Side-chain swaps in an antibody Fv designed against a YbaB/EbfC family protein

The starting design is an antibody Fv, a pair of heavy and light variable domains, modelled against a helical face and an adjoining loop of a YbaB/EbfC family nucleoid-associated protein from Phycisphaerae. Nothing here is measured in a laboratory: every structure and every outcome is computed.

Target sequence: MFDSLKAAGALAGLMKNKEGLKAAGERVRAKLADLRATGQSGGGAVRVTVDGQMKVLEVKLDPALGKHLFAEEGMAELAGNLIAEAVNDALRQSQMMAQRELAREAEAMGLPDMPGLDKLMGG

Starting design: VH: QVQLVQSGAEVKKPGASVKVSCKASGYTFTSYPMHWVRQAPGQGLEWMGYIEPSDDYAKYNEKFKGKATMTSDTSASTAYMELSSLRSDDTAVYYCARGFGGDLLFTYWGQGTTVTVSS VL: DIVMTQSPSTLSASVGDRVTITCKASQSIDYYLAWYQQKPGKAPKLLISDAKKLRSGVPSRFSGSGSGTEFTLTISSLQPDDFATYFCQQDDPPPITFGQGTKLEIK

Here is the predicted structure of the unmutated complex.
Amino acid sequence: MFDSLKAAGALAGLMKNKEGLKAAGERVRAKLADLRATGQSGGGAVRVTVDGQMKVLEVKLDPALGKHLFAEEGMAELAGNLIAEAVNDALRQSQMMAQRELAREAEAMGLPDMPGLDKLMGG
Amino acid sequence: QVQLVQSGAEVKKPGASVKVSCKASGYTFTSYPMHWVRQAPGQGLEWMGYIEPSDDYAKYNEKFKGKATMTSDTSASTAYMELSSLRSDDTAVYYCARGFGGDLLFTYWGQGTTVTVSS
Amino acid sequence: DIVMTQSPSTLSASVGDRVTITCKASQSIDYYLAWYQQKPGKAPKLLISDAKKLRSGVPSRFSGSGSGTEFTLTISSLQPDDFATYFCQQDDPPPITFGQGTKLEIK
């Protein structure tokens, strides 16, 4: 048999945690804009820099690859594939950064280790 | 609770291959990357890379590209690492590890699998 | 790759001693530094994350300090259970790298 004071306390705790989780998610999201990750492909021939919010900030090509981009048939497709690979590498690192920062924020709030925390915090 | 249980010790000759398994329980296997870390006898720890079970993406430490192949079986909640063309300097304990909150802090470790390569 | 250099490589101490282990990163890693304890035949155990955050279940005699490139693990009063090998780890950009280890042994 549950009493009304116990039920009211549980509901208030849940509502406070939800507000705290949303605010924590927004703090982490703002912090991630200042973080950087670098992805690469082709042994470093393509390097991509992203921020922690998955914004691509810079793509650098090795001069040798850039020289061939316009000189040889089929090199445009190769360069495109290398760029896609480097971007995807950078984006995976950005996602790991986000998960790391969300986990740190959640732990500071006393939340348990759980999968899907990024979704709960709006990430 | 989170557990990582690895396959047993292996003794191999140079040139052979070995496949180490890491069975995960106590969490959603596809929600976290599985990392592999090696420790040669009397040596420190070396990060080898990770596998993401959700889409089989693997990222390798460059040192181990061509040596190690990381895969997973989501229906068995098991990660695998295969070492090819074994040499005596591949003798080590191999650990699987998972992070807290899915990050790079290794809170959960398998018990280790000793791979011995000798003539 | 970020090289993590620990000192000393071996440290002899007695029960009750205060001991300090240092870890230096080849470039700034901000506070993204963890400390592990490893006993023979066992997997490493995470002691400290984010340079200073003591993990749940770790005795309070362990503490971490530092930021940027220099970090310290301190055991304020050494206990028999603390004789082990200690590793630092950076978890900033991949590849993840570990210090070479500090073996803490009984004097």

Residues are numbered sequentially along each chain, not by an antibody scheme, and binder residues are marked heavy or light. At one end of the site, the second heavy loop meets target D89, R92 and M96. In the middle, light Y32, D50 and D91 gather around target R100 and R104, while light K53 and R55 pair with target E107. At the other end, heavy Y32, R98 and F100 reach D113 in the target's loop. The starting design serves as the first working design, and each mutant is built on, and compared with, the best design found up to that point.

The first mutant carries L to T at heavy position 104 and P to L at light position 94. The original leucine only grazes target M96, and the proline only grazes target Q93. Against the target, this mutant is predicted to perform better than the starting design, and both swaps are carried forward. Light L94 now rests against target Q93, while heavy T104 remains at the edge of target M96. Light Y32 also trades its packing against target R104 for target L35. The longer reach of light L94 is a plausible cause, but neither swap is tested alone.

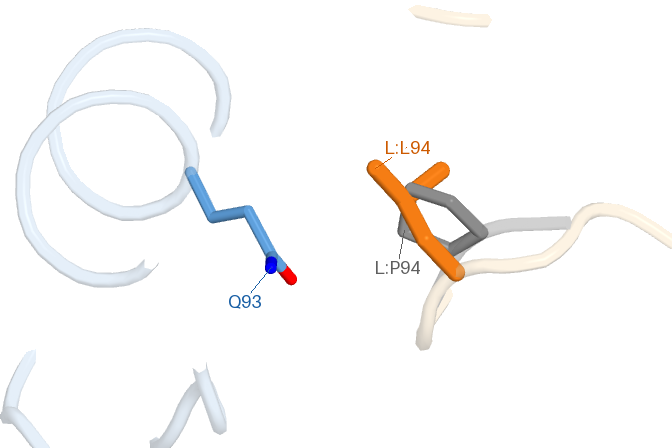
P to L at light position 94 beside target Q93, with the old side chain in gray, the new one in orange and the target residue in blue. Here and below, any dashes link polar atoms that lie close in one sampled model; the description keeps to bonds found in a majority of the models.

The next mutant combines Y to F at heavy position 57 with F to L at heavy position 100. The tyrosine hydrogen-bonds to target D89 and lies against target R92, and the phenylalanine covers target A103 and E107. The result is a loss of predicted affinity, so neither swap is kept. Heavy F57 still meets R92 but has no hydroxyl for D89, and heavy L100 scarcely reaches E107. Heavy Y32 also loses its hydrogen bond to target D113, and light Y32 leaves target L35. The cost could come from either swap or from both.

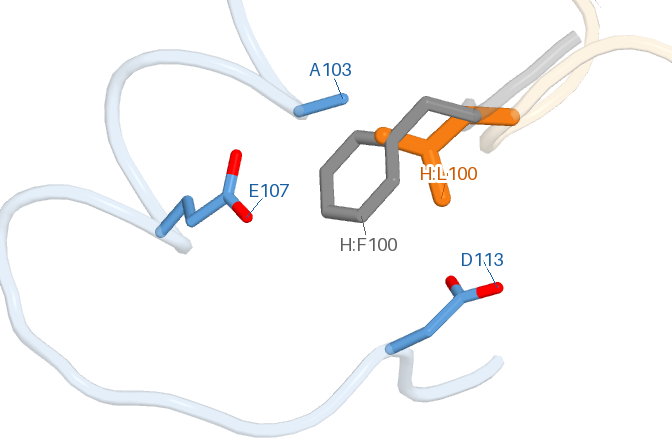
F to L at heavy position 100, with target A103, E107 and D113.

Y to D at light position 31 replaces a tyrosine that hydrogen-bonds to target K31. The binder bearing this swap is expected to stick to the target better than the working design, and takes its place. The aspartate forms a salt bridge with target R104, and new packing appears between heavy K59 and target D89 and between light Y32 and target E101. An acid suits this arginine-rich surface, although the benefit could equally come from removing a bulky ring.

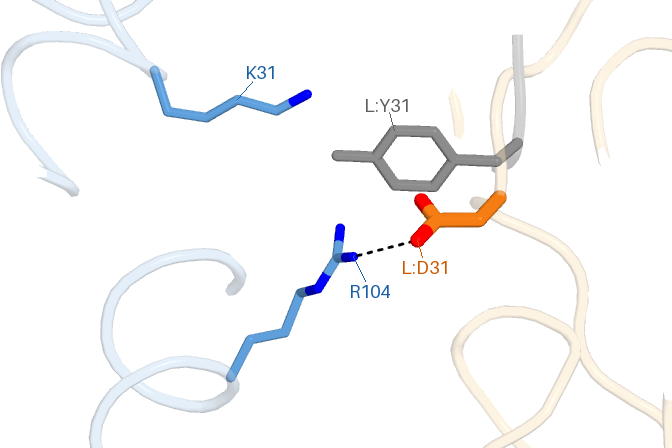
Y to D at light position 31, with target K31 and R104.

Another mutant pairs E to S at heavy position 52 with Y to F at heavy position 57. The glutamate forms a salt bridge with target R92, and the tyrosine lies against that arginine while bonding to target D89. The pair is computed to perform worse than the working design and is dropped. Heavy S52 hardly reaches R92, and heavy F57 keeps the packing without the hydrogen bond. Weaker polar contact with this charged patch probably accounts for the loss, though the share of each swap is unknown.

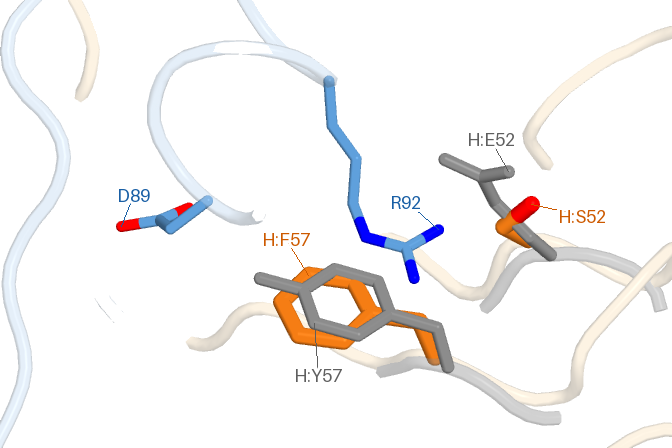
Y to F at heavy position 57 and E to S at heavy position 52, with target D89 and R92.

F to N at heavy position 100 puts a small amide in place of the ring that lies across target A103, E107 and D113. Predicted affinity is about level, and the working design keeps its phenylalanine. The asparagine only brushes D113. Elsewhere, light D92 settles against target R100 and heavy K59 loses its packing against target D89. The ring seems dispensable despite its contacts, which cautions against blaming the earlier loss on the leucine at this position.

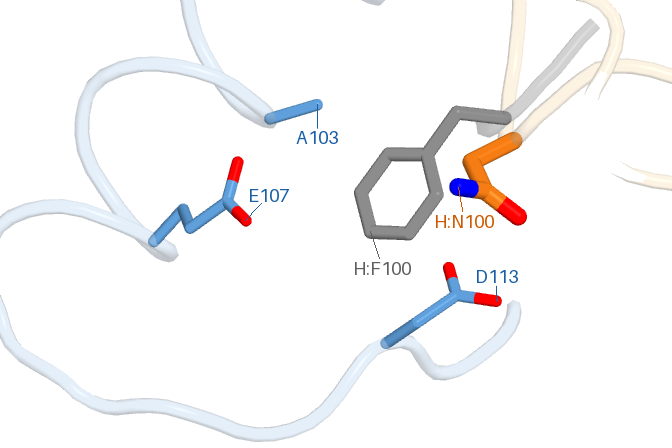
F to N at heavy position 100, with target A103, E107 and D113.

D to E at light position 91 lengthens an acid that holds target R100 through a salt bridge and a backbone hydrogen bond. In the model, this binder sticks about as well as the working design, which stays unchanged. The glutamate makes only marginal contact with R100, and heavy K59 again loses its packing against target D89. The contacts do not explain the tie, but keeping a negative charge near the target's arginines may be enough.

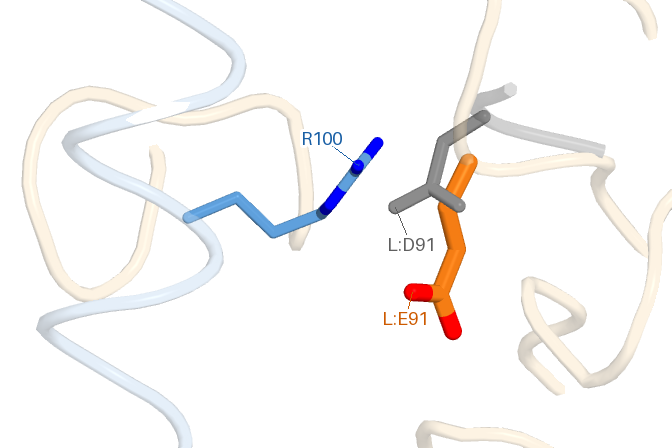
D to E at light position 91, with target R100.

E to R at heavy position 52 comes together with D to L at heavy position 103. The glutamate pairs with target R92, and the aspartate rests against target R100. This mutant is predicted to perform worse than the working design and is set aside. Heavy R52 touches R92, bringing like charges close together, while heavy L103 turns to target M96 and light D92 gains a salt bridge with target R100. Repulsion at R92 is a likely contributor, but removing an acid from the third heavy loop may also matter.

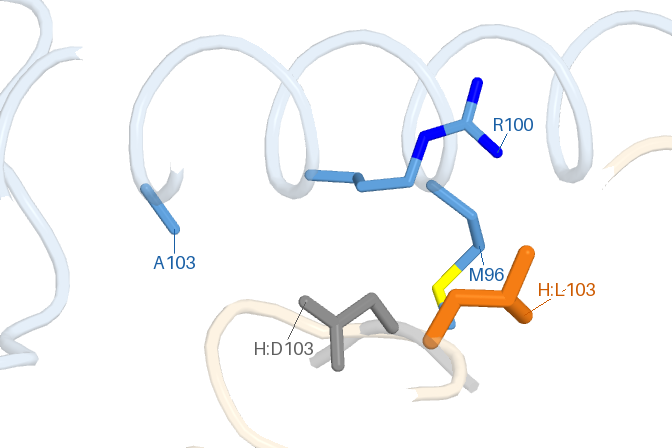
D to L at heavy position 103, with target M96, R100 and A103.

P to Q at light position 93 changes a residue with no lasting contact with the target. The swap brings a gain in predicted affinity and joins the working design. The glutamine does not engage the target either, but its neighbour, light D92, gains a backbone hydrogen bond to target R100. Proline restricts the backbone, so its removal may let the loop settle into a better position.

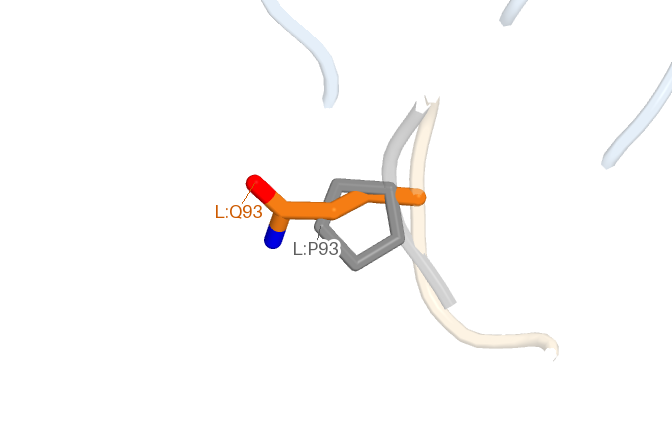
P to Q at light position 93, with no target residue near enough to be drawn.

D to I at light position 31 exchanges the acid paired with target R104 for a branched hydrocarbon. The resulting binder is expected to hold the target about as well as the working design, and the aspartate stays. The isoleucine finds no stable partner, and heavy Y57 loses its hydrogen bond to target D89. Since the salt bridge can go at no clear cost, the earlier gain at this position probably owes more to removing tyrosine than to adding charge.

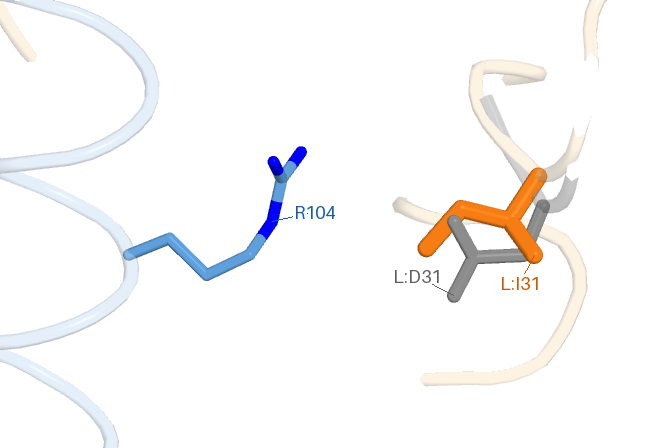
D to I at light position 31, with target R104.

R to K at light position 55 alters the shape of a basic residue that forms a salt bridge with target E107. Against the target, the mutant is computed to perform better, and it becomes the working design. Lysine keeps the salt bridge, and the other changes lie farther away. Heavy Y32 gains a hydrogen bond to the backbone of target M114, and heavy F100 gains packing against target P112 and D113. Meanwhile, target R104 loses its salt bridge with light D31 and its packing with light Y32, and heavy D103 leaves target R100. The shorter side chain may allow a closer fit against the target's loop.

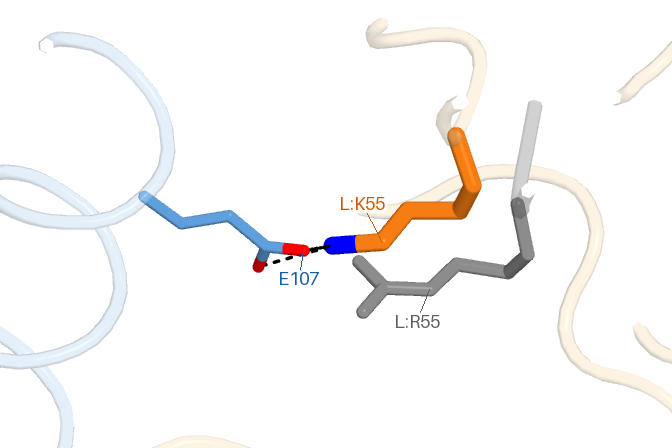
R to K at light position 55, with target E107.

The next mutant has Y to L at heavy position 50 and E to V at heavy position 52. The tyrosine lies against target M96, and the glutamate pairs with target R92. Predicted affinity falls sharply, and both swaps are discarded. Heavy L50 still meets M96, but heavy V52 has no charge and little contact with R92. Heavy D103 also loses its salt bridge with target R104, and heavy T104 its packing against M96. Every mutant lacking heavy E52 fares worse, which suggests that the acid matters, although it is never changed alone.

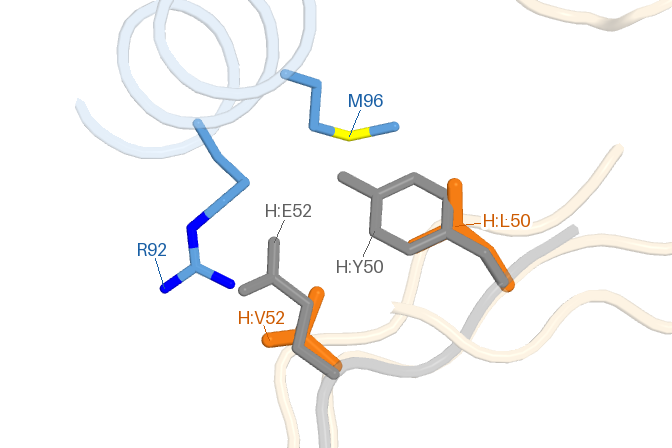
Y to L at heavy position 50 and E to V at heavy position 52, with target R92 and M96.

Y to N at heavy position 57 replaces a ring that, in the current working design, lies against target R92 without bonding to target D89. This binder is predicted to stick less well, so the tyrosine is retained. The asparagine only skims R92, and no other contact changes. The likely reason is that a short amide cannot supply the broad, flat surface that an aromatic ring offers an arginine.

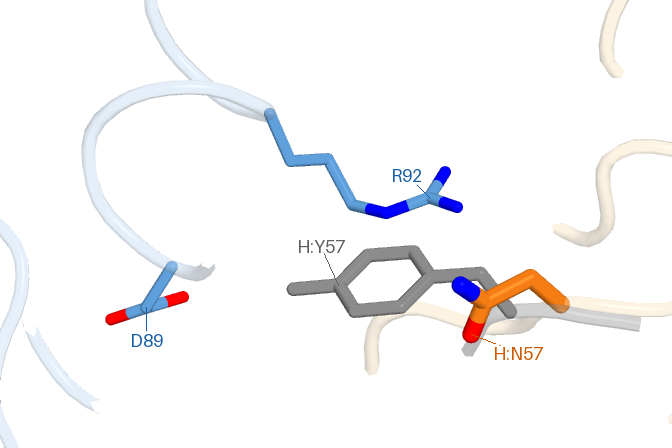
Y to N at heavy position 57, with target D89 and R92.

D to W at light position 91 replaces an acid that now has a salt bridge with target R104 and a backbone hydrogen bond to target R100. The mutant performs worse than the working design in the model and is not kept. Tryptophan preserves the backbone bond and lies against both arginines, but cannot form the salt bridge. Heavy Y32 also loses its bond to target M114, and heavy F100 comes away from target E107 and P112. Given that glutamate is tolerated here, charge appears more useful than added bulk.

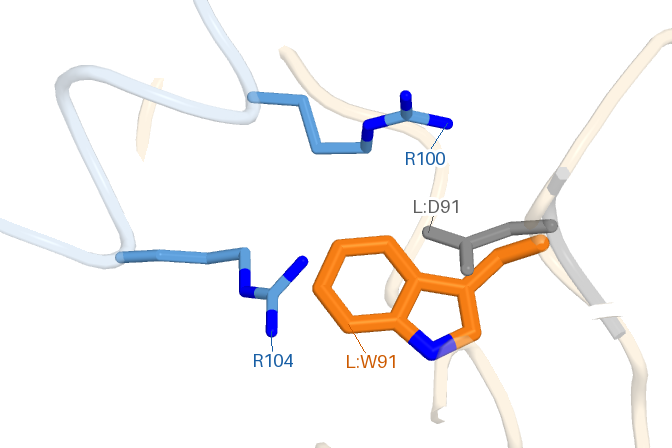
D to W at light position 91, with target R100 and R104.

Y to N at heavy position 32 is combined with Y to D at light position 32. The heavy tyrosine hydrogen-bonds to target D113 and the backbone of target M114. The light tyrosine nestles among target L35, R100 and E101 and hydrogen-bonds to the latter two. The loss in predicted affinity is large, and the working design stands. Neither new residue holds a contact with the target, and the Fv shifts position. One or both rings probably anchor the binder across gaps that short side chains cannot span.

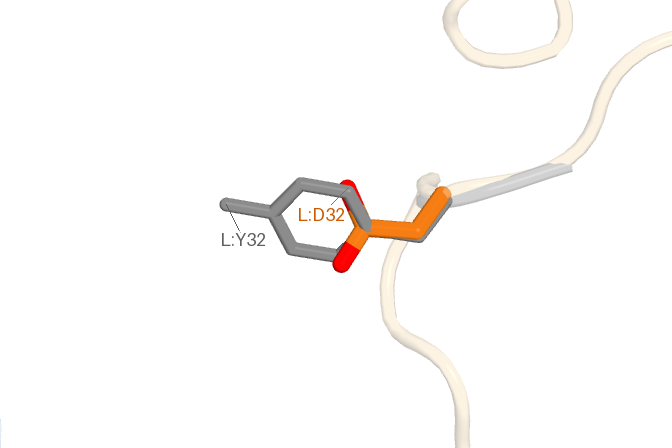
Y to D at light position 32, with the old binder laid onto the new pose and no target residue near enough to be drawn.

Another mutant carries L to G at heavy position 105 and D to N at light position 92. The leucine rests against target R104, while the aspartate only brushes target R100. This binder is expected to stick less well than the working design and is dropped. Neither replacement engages the target, and the Fv moves. Heavy Y32 and R98 lose their bonds to the target's loop, and heavy D103 approaches the like charge of target E107, although new contacts form with target Q40 and K31. Lost packing, a more flexible glycine backbone or the missing charge could each unsettle the fit.

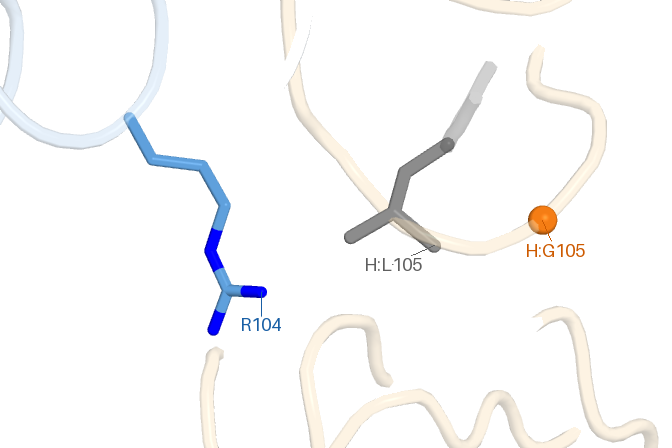
L to G at heavy position 105, with target R104.

Y to F at heavy position 108 is tested with D to S at light position 91. The tyrosine hydrogen-bonds to target D113, and the aspartate links target R100 and R104. The mutant is predicted to perform worse than the working design, and neither swap is kept. Heavy F108 loses contact with the target, and light S91 retains only the backbone bond to R100. Heavy R98 also loses its salt bridge with D113, and heavy Y32 its bond to target M114. Each swap removes a polar group that has a partner, so either may be responsible.

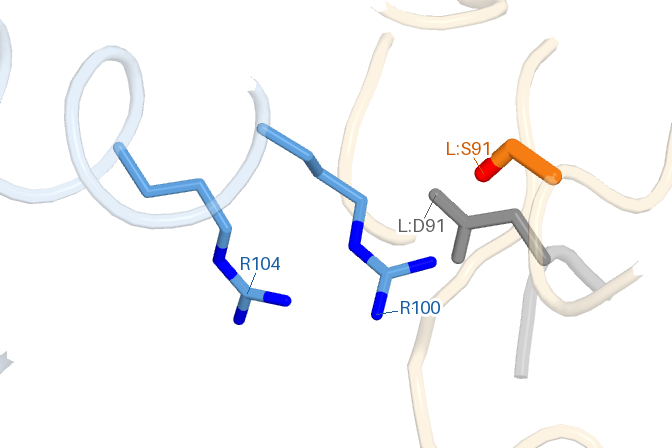
D to S at light position 91, with target R100 and R104.

The best design overall carries L to T at heavy position 104, together with Y to D at position 31, R to K at position 55, P to Q at position 93 and P to L at position 94 of the light chain. It is predicted to bind far better than the starting design, and its interface is modelled with confidence.

Final design: VH: QVQLVQSGAEVKKPGASVKVSCKASGYTFTSYPMHWVRQAPGQGLEWMGYIEPSDDYAKYNEKFKGKATMTSDTSASTAYMELSSLRSDDTAVYYCARGFGGDTLFTYWGQGTTVTVSS VL: DIVMTQSPSTLSASVGDRVTITCKASQSIDDYLAWYQQKPGKAPKLLISDAKKLKSGVPSRFSGSGSGTEFTLTISSLQPDDFATYFCQQDDQLPITFGQGTKLEIK

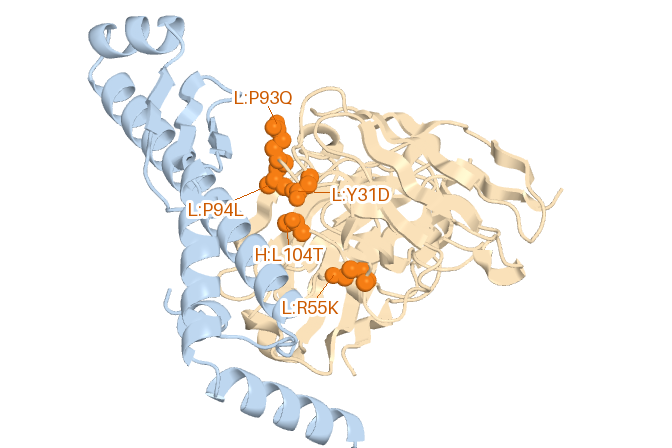
The whole final complex, with the target in pale blue, the binder in pale orange and the side chains that differ from the start as orange spheres.

The predictions favor a binder that matches the target's charges and supports those pairs with aromatic rings. Around target R92, that means acids at heavy 52 and 55 and a tyrosine at heavy 57, with heavy K59 facing target D89 and heavy Y50 and T104 against target M96. Around target R100 and R104, it means a tyrosine at light 32, acids at light 50, light 91 and heavy 103, and a leucine at heavy 105. Lysine is preferred to arginine at light 55, opposite target E107, and heavy Y32, R98 and Y108 supply the hydroxyls and positive charge that hold target D113. The favored third light loop has glutamine at 93 and leucine at 94 in place of prolines. Heavy 100 tolerates asparagine, and light 31 accepts aspartate or isoleucine. The predictions argue against a positive charge facing target R92, bulky rings at light 31 or 91, and shortening the interface tyrosines, though several of these preferences rest on swaps made only in pairs.